A binder for this site on the NHR domain of the mouse E3 ubiquitin-protein ligase NEURL1 faces a mixed chemical surface. Strands present backbone groups and nonpolar side chains, several acidic residues lie alongside, and any polar group that is buried needs a partner to replace the water it loses.

Target sequence: GDLRFHALRAGAHVRILDEQTVARLEHGRDERALVFTSRPVRVAETIFIKVTRSGGGRAGALSFGVTTCDPGTLRPADLPFSPEALVDRKEFWAVCRVPGPLHSGDILGLVVNADGELHLSHNGAAAGMQLCVDASQPLWMLFSLHGAITQVRILG

Starting minibinder, 69 residues: MLNPSKIRKIVNEYEGNPKSLKKKLEEAIKKMSEEEVREVIEKYRKINQYSVNRKENELIAKLLEELEA

This is the structural model for those sequences.
Amino acid sequence: GDLRFHALRAGAHVRILDEQTVARLEHGRDERALVFTSRPVRVAETIFIKVTRSGGGRAGALSFGVTTCDPGTLRPADLPFSPEALVDRKEFWAVCRVPGPLHSGDILGLVVNADGELHLSHNGAAAGMQLCVDASQPLWMLFSLHGAITQVRILG
Amino acid sequence: MLNPSKIRKIVNEYEGNPKSLKKKLEEAIKKMSEEEVREVIEKYRKINQYSVNRKENELIAKLLEELEA
């Protein structure tokens, strides 16, 4: 697929690498780690994200979600310190954490269906609906890396 | 016809208190069967417990339940 991470709008502590397919969290950081897809996702388009670095036995998490905010319209200073601050924004932002533990090599599947449900799979196993969203508007997916989860890749 | 996406759109565009939101939701669900409303309520009740939107989605579900009753 043609989906990549947005090269010009990413949290201050994350680097976009490898032709925009990789997002890497700066060592020791747990904030300002928000990244976005390079374009709106399509309804029924499954997005696959692989966890490619998980640090030595520490706890970590990956947050994911959607927004109606075109990331290209944001200044770097407009990006929140953490995902929890996103609910105060004028645009729609919906974010949650992947349930359960994540390990290097794990693959997540994410899809927004026509009914406005964002569904998650984890290593091929359905984890069900995670968020209710407005599928009638352009939605960018977003991710935030926390703790030991330090690198993810959009698979093509 | 009316699904979680349409309910979410109404809530996203709404800028008021819960009583006024309940009235707007009431107008929207008039076009829905009881079964359709129940299905939407169930979906809003099943959101990820770590969602930053969880409290808002619980309010939406509660308001729809009140309107169904």

All structures and binding outcomes here are computational estimates, and none has been measured. Mutations are always in the binder, and each mutant is compared with the parent sequence, the best design up to that point.

The first change is p.Pro4Leu/p.Lys46Glu, and the predicted hold on the target is far looser. In the parent sequence, Pro4 in helix 1 rests against target Asp115 and Cys132, while Lys46 in helix 3 only grazes target Met129. The mutant has no reliable bound structure, so its contacts cannot show which mutation is responsible.

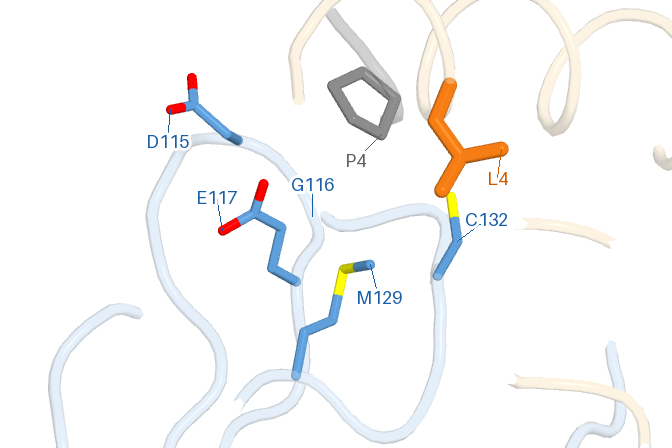
Close-up of p.Pro4Leu with target Asp115, Glu117 and Cys132, showing the old side chain in gray, the new in orange and target residues in blue. Throughout, dashed lines are the polar contacts of just the one model drawn; the text goes by what most predictions agree on, which may be fewer bonds.

The p.Pro4Leu/p.Lys19Glu/p.Tyr44Phe mutations are predicted to leave the binder about as potent at binding as the parent sequence. Leu4 keeps the proline's partners, reaches target Glu117 and adds a backbone hydrogen bond to target Asp115. Phe44 in helix 3 meets target Cys132 as the tyrosine does, and position 19 in helix 2 stays off the interface. Binder Ser5 and Asn48 lose hydrogen bonds to target Asp134 and Gln130, respectively, which may offset the gains. The parent sequence is retained.

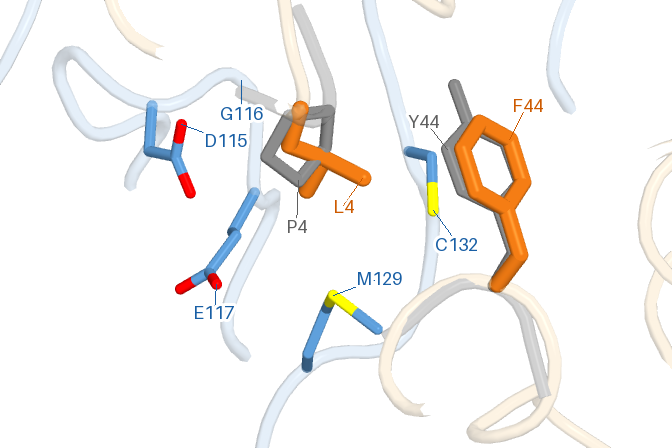
The p.Pro4Leu/p.Tyr44Phe mutations with target Asp115, Glu117, Met129 and Cys132.

For p.Tyr14Leu/p.Asn17Asp/p.Lys46Glu versus the parent sequence, the computed binding advantage goes to the parent. Position 14 in helix 1 and loop position 17 make no lasting target contact before or after, and Glu46 still only brushes target Met129. Binder Ser5 and Arg8 lose contacts with target Asp134, which suggests an indirect effect that the mutated residues' own contacts do not explain.

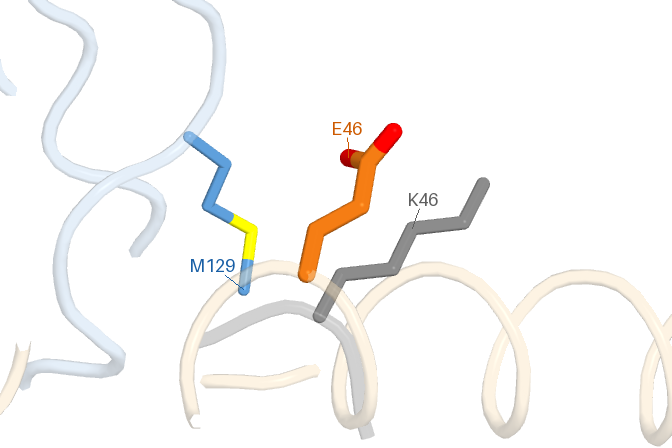
The p.Lys46Glu mutation beside target Met129.

The p.Pro4His/p.Arg8Glu/p.Asn12Val mutations severely compromise predicted affinity. All three alter the binding face of helix 1, where Arg8 lies against target Phe92, Val133 and Asp134, and Asn12 also meets target Phe92. No dependable complex emerges. A glutamate near target Asp134 could be repelled, although this mutant does not isolate that effect.

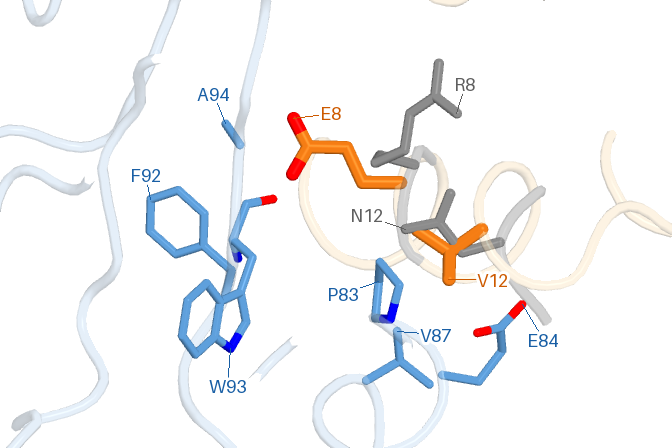
The p.Arg8Glu/p.Asn12Val mutations with target Glu84, Val87 and Phe92, the parent overlaid on the mutant's pose.

In the p.Tyr14Leu/p.Tyr44Phe/p.Lys46Glu mutant, modelled recognition of the target is improved over the parent sequence. Phe44 preserves the contact with target Cys132, suggesting that the ring suffices for it without a hydroxyl. Leu14 remains off the interface and Glu46 at its margin. Binder Arg8 gains a hydrogen bond to the backbone of target Cys132, while binder Ser5 and Asn53 lose those to target Asp134 and Val95. These shifts do not clearly explain the gain, and all three mutations are carried forward together.

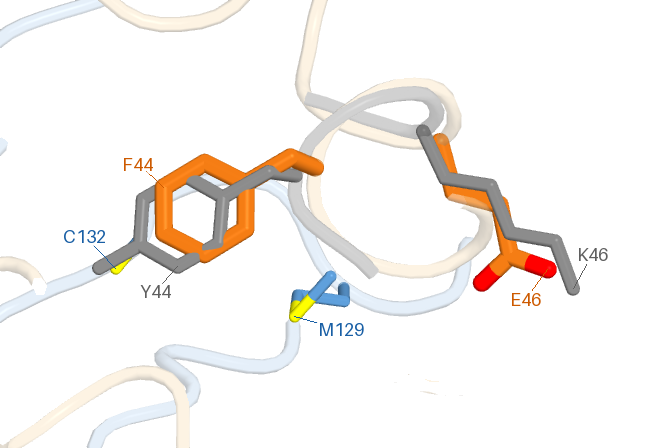
The p.Tyr44Phe/p.Lys46Glu mutations with target Met129 and Cys132.

The binder is next changed by p.Pro4Val/p.Tyr50Ile, and what follows is a large predicted impairment of binding. In the parent sequence, Pro4 touches target Cys132 and the loop residue Tyr50 lies against target Arg97. An aromatic ring can offer arginine a flat, electron-rich face that isoleucine lacks. That loss is a possible cause, but the mutant cannot be placed with confidence.

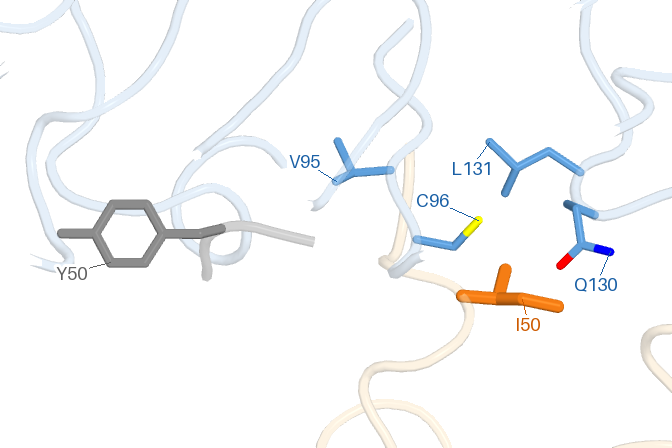
The p.Tyr50Ile mutation with target Val95, Cys96 and Gln130, the parent overlaid on the mutant's pose.

With the change p.Ser5Gln/p.Glu56Phe, the binder's computed hold on the target becomes much looser. Ser5 in helix 1 hydrogen-bonds to the backbone of target Asp115 and Ala135, whereas Gln5 has no persistent partner. The binder sits differently, and position 56 in helix 4, previously free of the target, now places a phenylalanine on target Cys132. Either a poor fit of the longer glutamine or the new hydrophobic surface could drive the rearrangement.

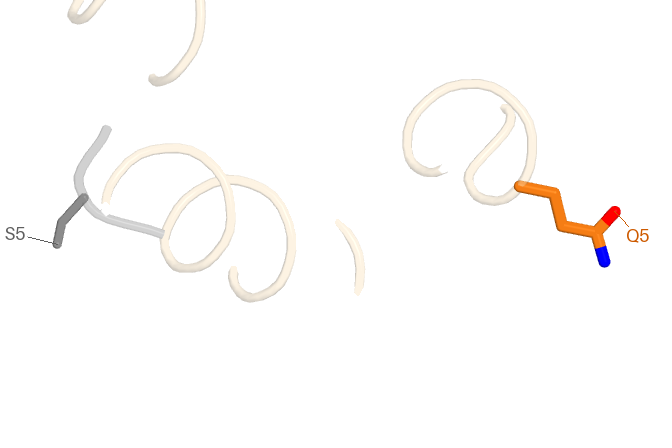
The p.Ser5Gln mutation, with the parent overlaid on the mutant's pose and no target residue near enough to draw.

The p.Phe44Tyr/p.Ser51Glu pair is expected to render the binder far less potent at binding than the parent sequence. Position 44 regains a tyrosine that contacts target Cys132 in the starting design, so suspicion falls more on the loop. Ser51 skims target Val95, Cys96 and Leu131, a largely nonpolar patch that may accommodate a carboxylate poorly. The mutant yields no trustworthy structure to confirm this.

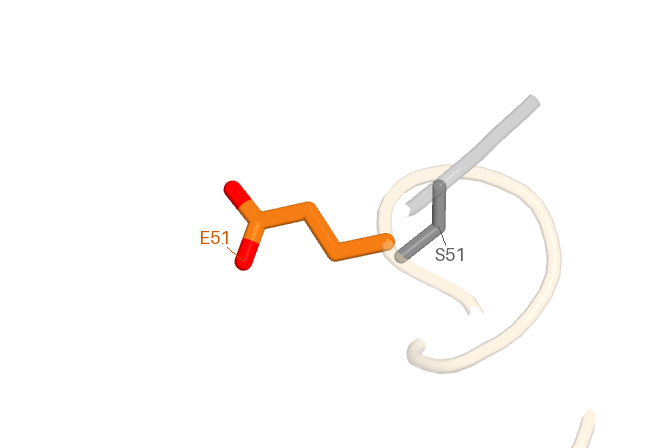
The p.Ser51Glu mutation, with the parent superposed on the mutant's pose and no target residue within drawing range.

For p.Pro4Leu/p.Asn17Asp versus the parent sequence, the predicted binding advantage goes to the mutant. Leu4 spans target Asp115 and Cys132, where the proline in this parent reaches only the cysteine, and Asp17 stays clear of the target. Binder Ser5 regains its hydrogen bond to target Asp134, and binder Lys9 forms a salt bridge with the same carboxylate, although some other contacts with target Cys132 lapse. Both mutations are kept. Each has already appeared in an unsuccessful mutant, so their value appears to depend on the accompanying sequence.

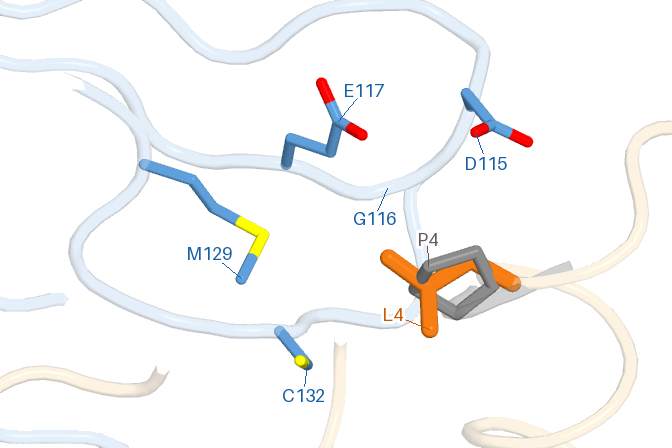
The p.Pro4Leu mutation with target Asp115, Gly116 and Cys132.

The p.Leu2Val/p.Tyr50Trp/p.Ser51Met mutations sharply reduce computed affinity. In the parent sequence, Leu2 near the amino terminus covers target Ala114 and Asp115, Tyr50 meets target Arg97, and Ser51 hydrogen-bonds to the backbone of target Val95. The mutant's position is unresolved. Methionine lacks the serine hydroxyl and both loop mutations add bulk, which may disturb the fit against the strand.

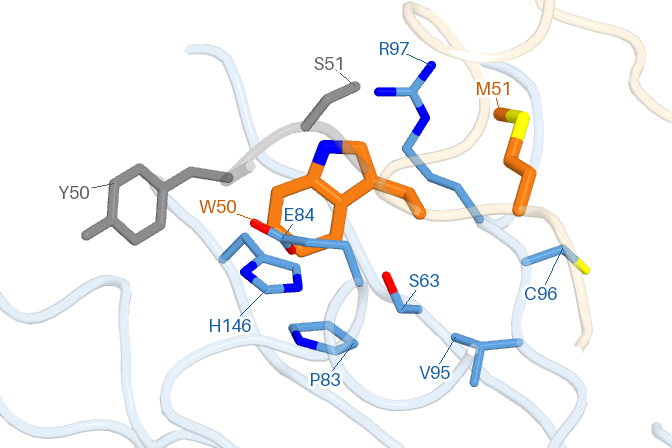
The p.Tyr50Trp/p.Ser51Met mutations with target Val95, Cys96 and Arg97, the parent overlaid on the mutant's pose.

In the p.Leu4Asn/p.Arg8Val/p.Lys9Tyr mutant, predicted recognition is far poorer than in the parent sequence. Helix 1 exchanges a nonpolar side chain at target Cys132 for an amide and gives up both positive charges beside target Asp134, including the salt-bridging lysine. Lost charge complementarity is a plausible contributor, though no convincing complex is available to separate the three effects.

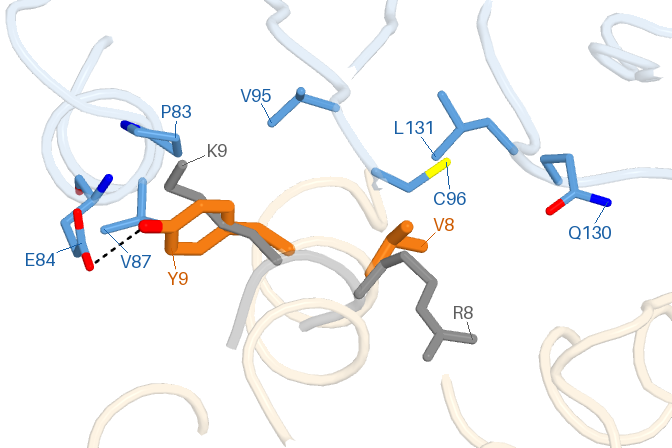
The p.Arg8Val/p.Lys9Tyr mutations with target Glu84, Val87 and Val95, the parent superposed on the mutant's pose.

Changing the binder by p.Ser5Tyr/p.Ile47Ser leads to a severe impairment of modelled binding. Ser5 is hydrogen-bonded to target Asp115, Asp134 and Ala135, in a polar niche that may be too small for tyrosine, consistent with the earlier glutamine result. In the loop, Ile47 leans on target Leu131, and serine offers much less nonpolar surface. Neither new residue can be located reliably on the target.

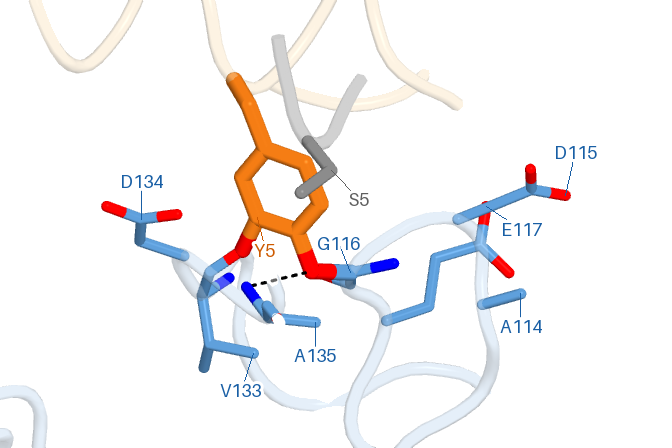
The p.Ser5Tyr mutation with target Asp115, Asp134 and Ala135.

The next change is p.Glu46Lys/p.Tyr50Asn, and the expected hold on the target is far looser. Position 46 grazes target Met129 with either charge. Where Tyr50 rests on target Arg97, the smaller Asn50 makes only glancing contact with target Val95, Cys96 and Arg97. New hydrogen bonds form between the start of helix 1 and target Asp115, but binder Lys9 loses its salt bridge. Removal of the ring is the clearer local change and the likelier cause.

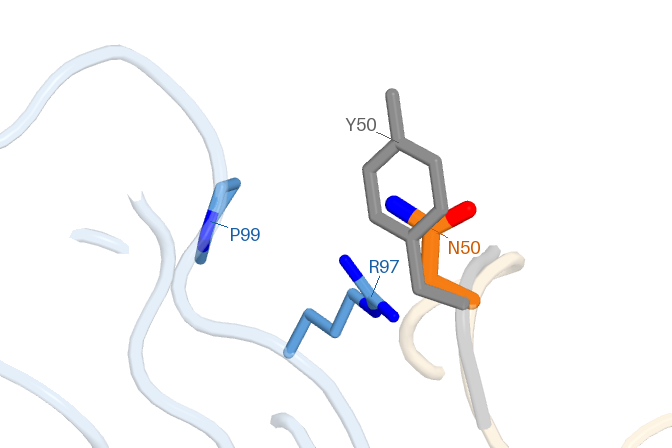
The p.Tyr50Asn mutation with target Arg97 and Pro99.

The p.Leu4Val/p.Glu46Lys pair is predicted to render the binder slightly more potent at binding than the parent sequence. Val4 retains the contacts with target Asp115 and Cys132, adds target Gly116, and hydrogen-bonds through its backbone to Asp115. The backbones of binder Leu2 and Asn3 also engage that aspartate, and binder Phe44 returns to target Cys132. The shorter side chain may let helix 1 settle closer, while Lys46 remains peripheral. Both mutations are carried forward. Their acceptance here points to position 50 as the main liability in p.Pro4Val/p.Tyr50Ile and p.Glu46Lys/p.Tyr50Asn.

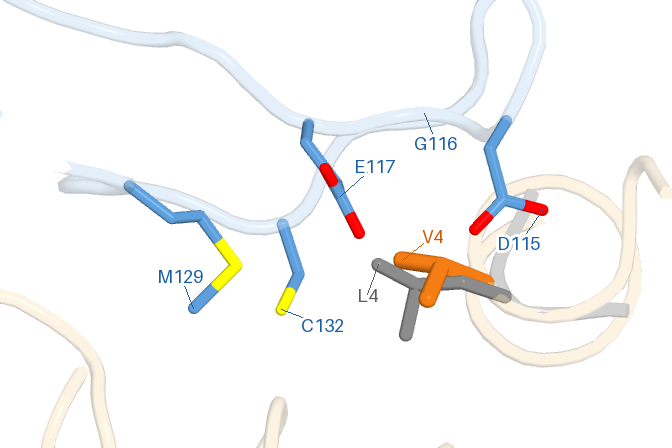
The p.Leu4Val mutation with target Asp115, Gly116 and Cys132.

For p.Lys9Arg/p.Asn53Met versus the parent sequence, the computed binding advantage lies heavily with the parent. Lys9 simply touches target Asp134 in this parent, whereas Arg9 forms a salt bridge with it and a hydrogen bond to target Ser136. In helix 4, however, Asn53 hydrogen-bonds to the backbone of target Trp93 and Val95, and Met53 offers only nonpolar contact with target Val87 and Ala94. Binder Ser51 also loses its bond to target Val95. The loss of these backbone partners probably outweighs the additions.

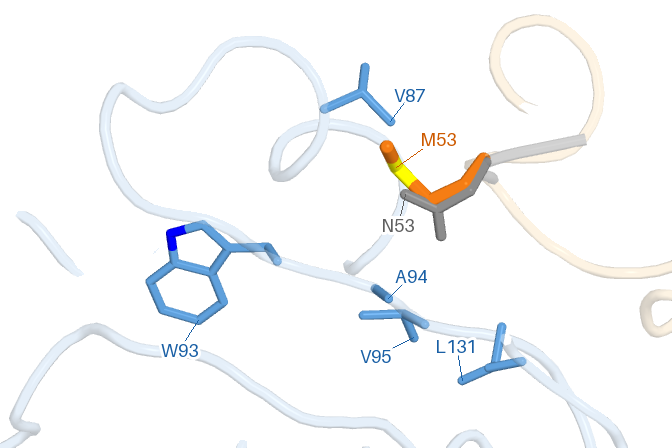
The p.Asn53Met mutation with target Val87, Trp93, Ala94 and Val95.

The p.Ser51Leu/p.Val52Tyr mutations greatly compromise predicted affinity. Both parent loop residues hydrogen-bond to the backbone of target Val95, and Val52 also nestles among target Glu84, Val87 and Val95. Larger side chains could push the loop beyond hydrogen-bonding distance, although the mutant gives no credible bound arrangement in which to check this.

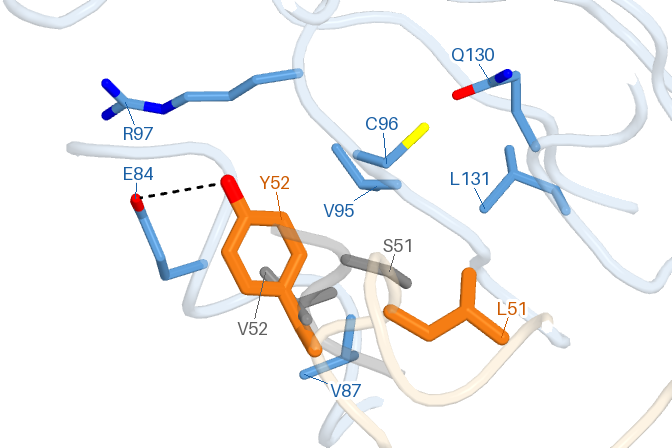
The p.Ser51Leu/p.Val52Tyr mutations with target Glu84, Val87 and Val95.

In the p.Asn48Asp/p.Tyr50Ile/p.Asn53Ser mutant, computed recognition is much poorer than in the parent sequence. The loop residue Asn48 hydrogen-bonds to target Gln130 and the backbone of target Arg97, and an aspartate side chain cannot donate hydrogen bonds as the amide can. The mutant also removes the Tyr50 ring and shortens the side chain that reaches target Trp93 and Val95. Its placement is uncertain, and any of the three could contribute.

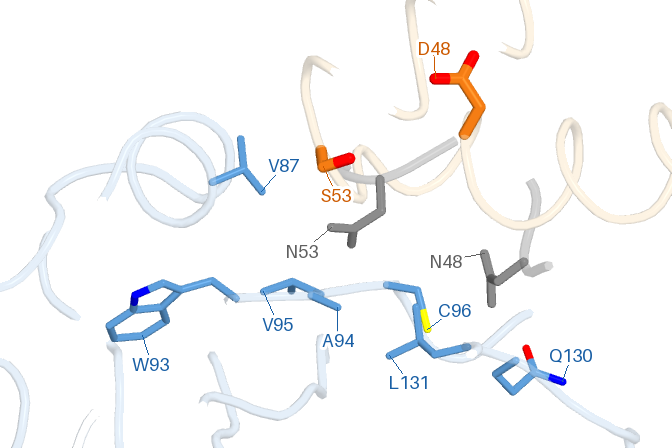
The p.Asn48Asp/p.Asn53Ser mutations with target Trp93, Val95, Cys96 and Gln130.

The best design overall is the one produced by p.Leu4Val/p.Glu46Lys. It differs from the start by p.Pro4Val/p.Tyr14Leu/p.Asn17Asp/p.Tyr44Phe, with Lys46 restored, and is predicted to bind far better than the starting design, through a confidently modelled interface.

Final sequence: MLNVSKIRKIVNELEGDPKSLKKKLEEAIKKMSEEEVREVIEKFRKINQYSVNRKENELIAKLLEELEA

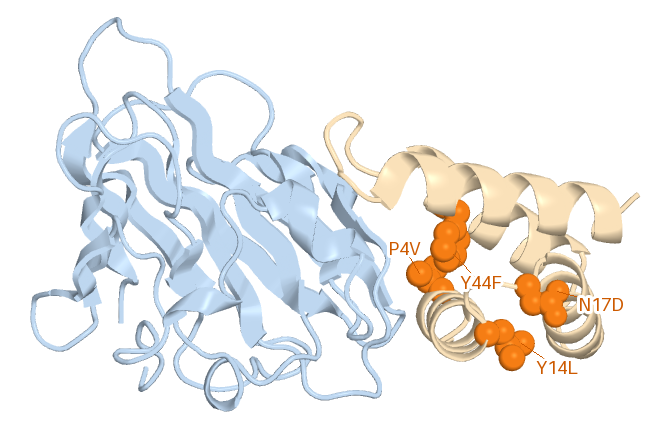
The whole final complex, with the target in pale blue, the binder in pale orange and side chains that differ from the start as orange spheres.

The predictions favor a binder that engages this target through two main regions. In helix 1, they favor an aliphatic residue such as valine or leucine at position 4, against target Cys132 and with its backbone available to target Asp115. A small hydrogen-bonding serine suits position 5, and long, basic side chains at positions 8 and 9 complement target Asp134. Helix 3 supports this region, with Lys43 pairing with target Asp115 and Glu117 and an aromatic ring at position 44 on target Cys132.

In the second region, binder positions 47 to 53, the predictions favor the original chemistry: nonpolar Ile47 and Val52, tyrosine at position 50 against target Arg97, and compact polar Asn48, Ser51 and Asn53 to satisfy the target's strand backbone. Every mutant that alters this stretch is predicted to bind far worse, although each carries more than one mutation, so individual preferences remain inferences. On that evidence, the changes to avoid are added bulk at positions 5, 51 and 52, loss of positive charge near target Asp134, replacement of Tyr50, and the exchange of hydrogen bonds to the target's backbone for nonpolar contact.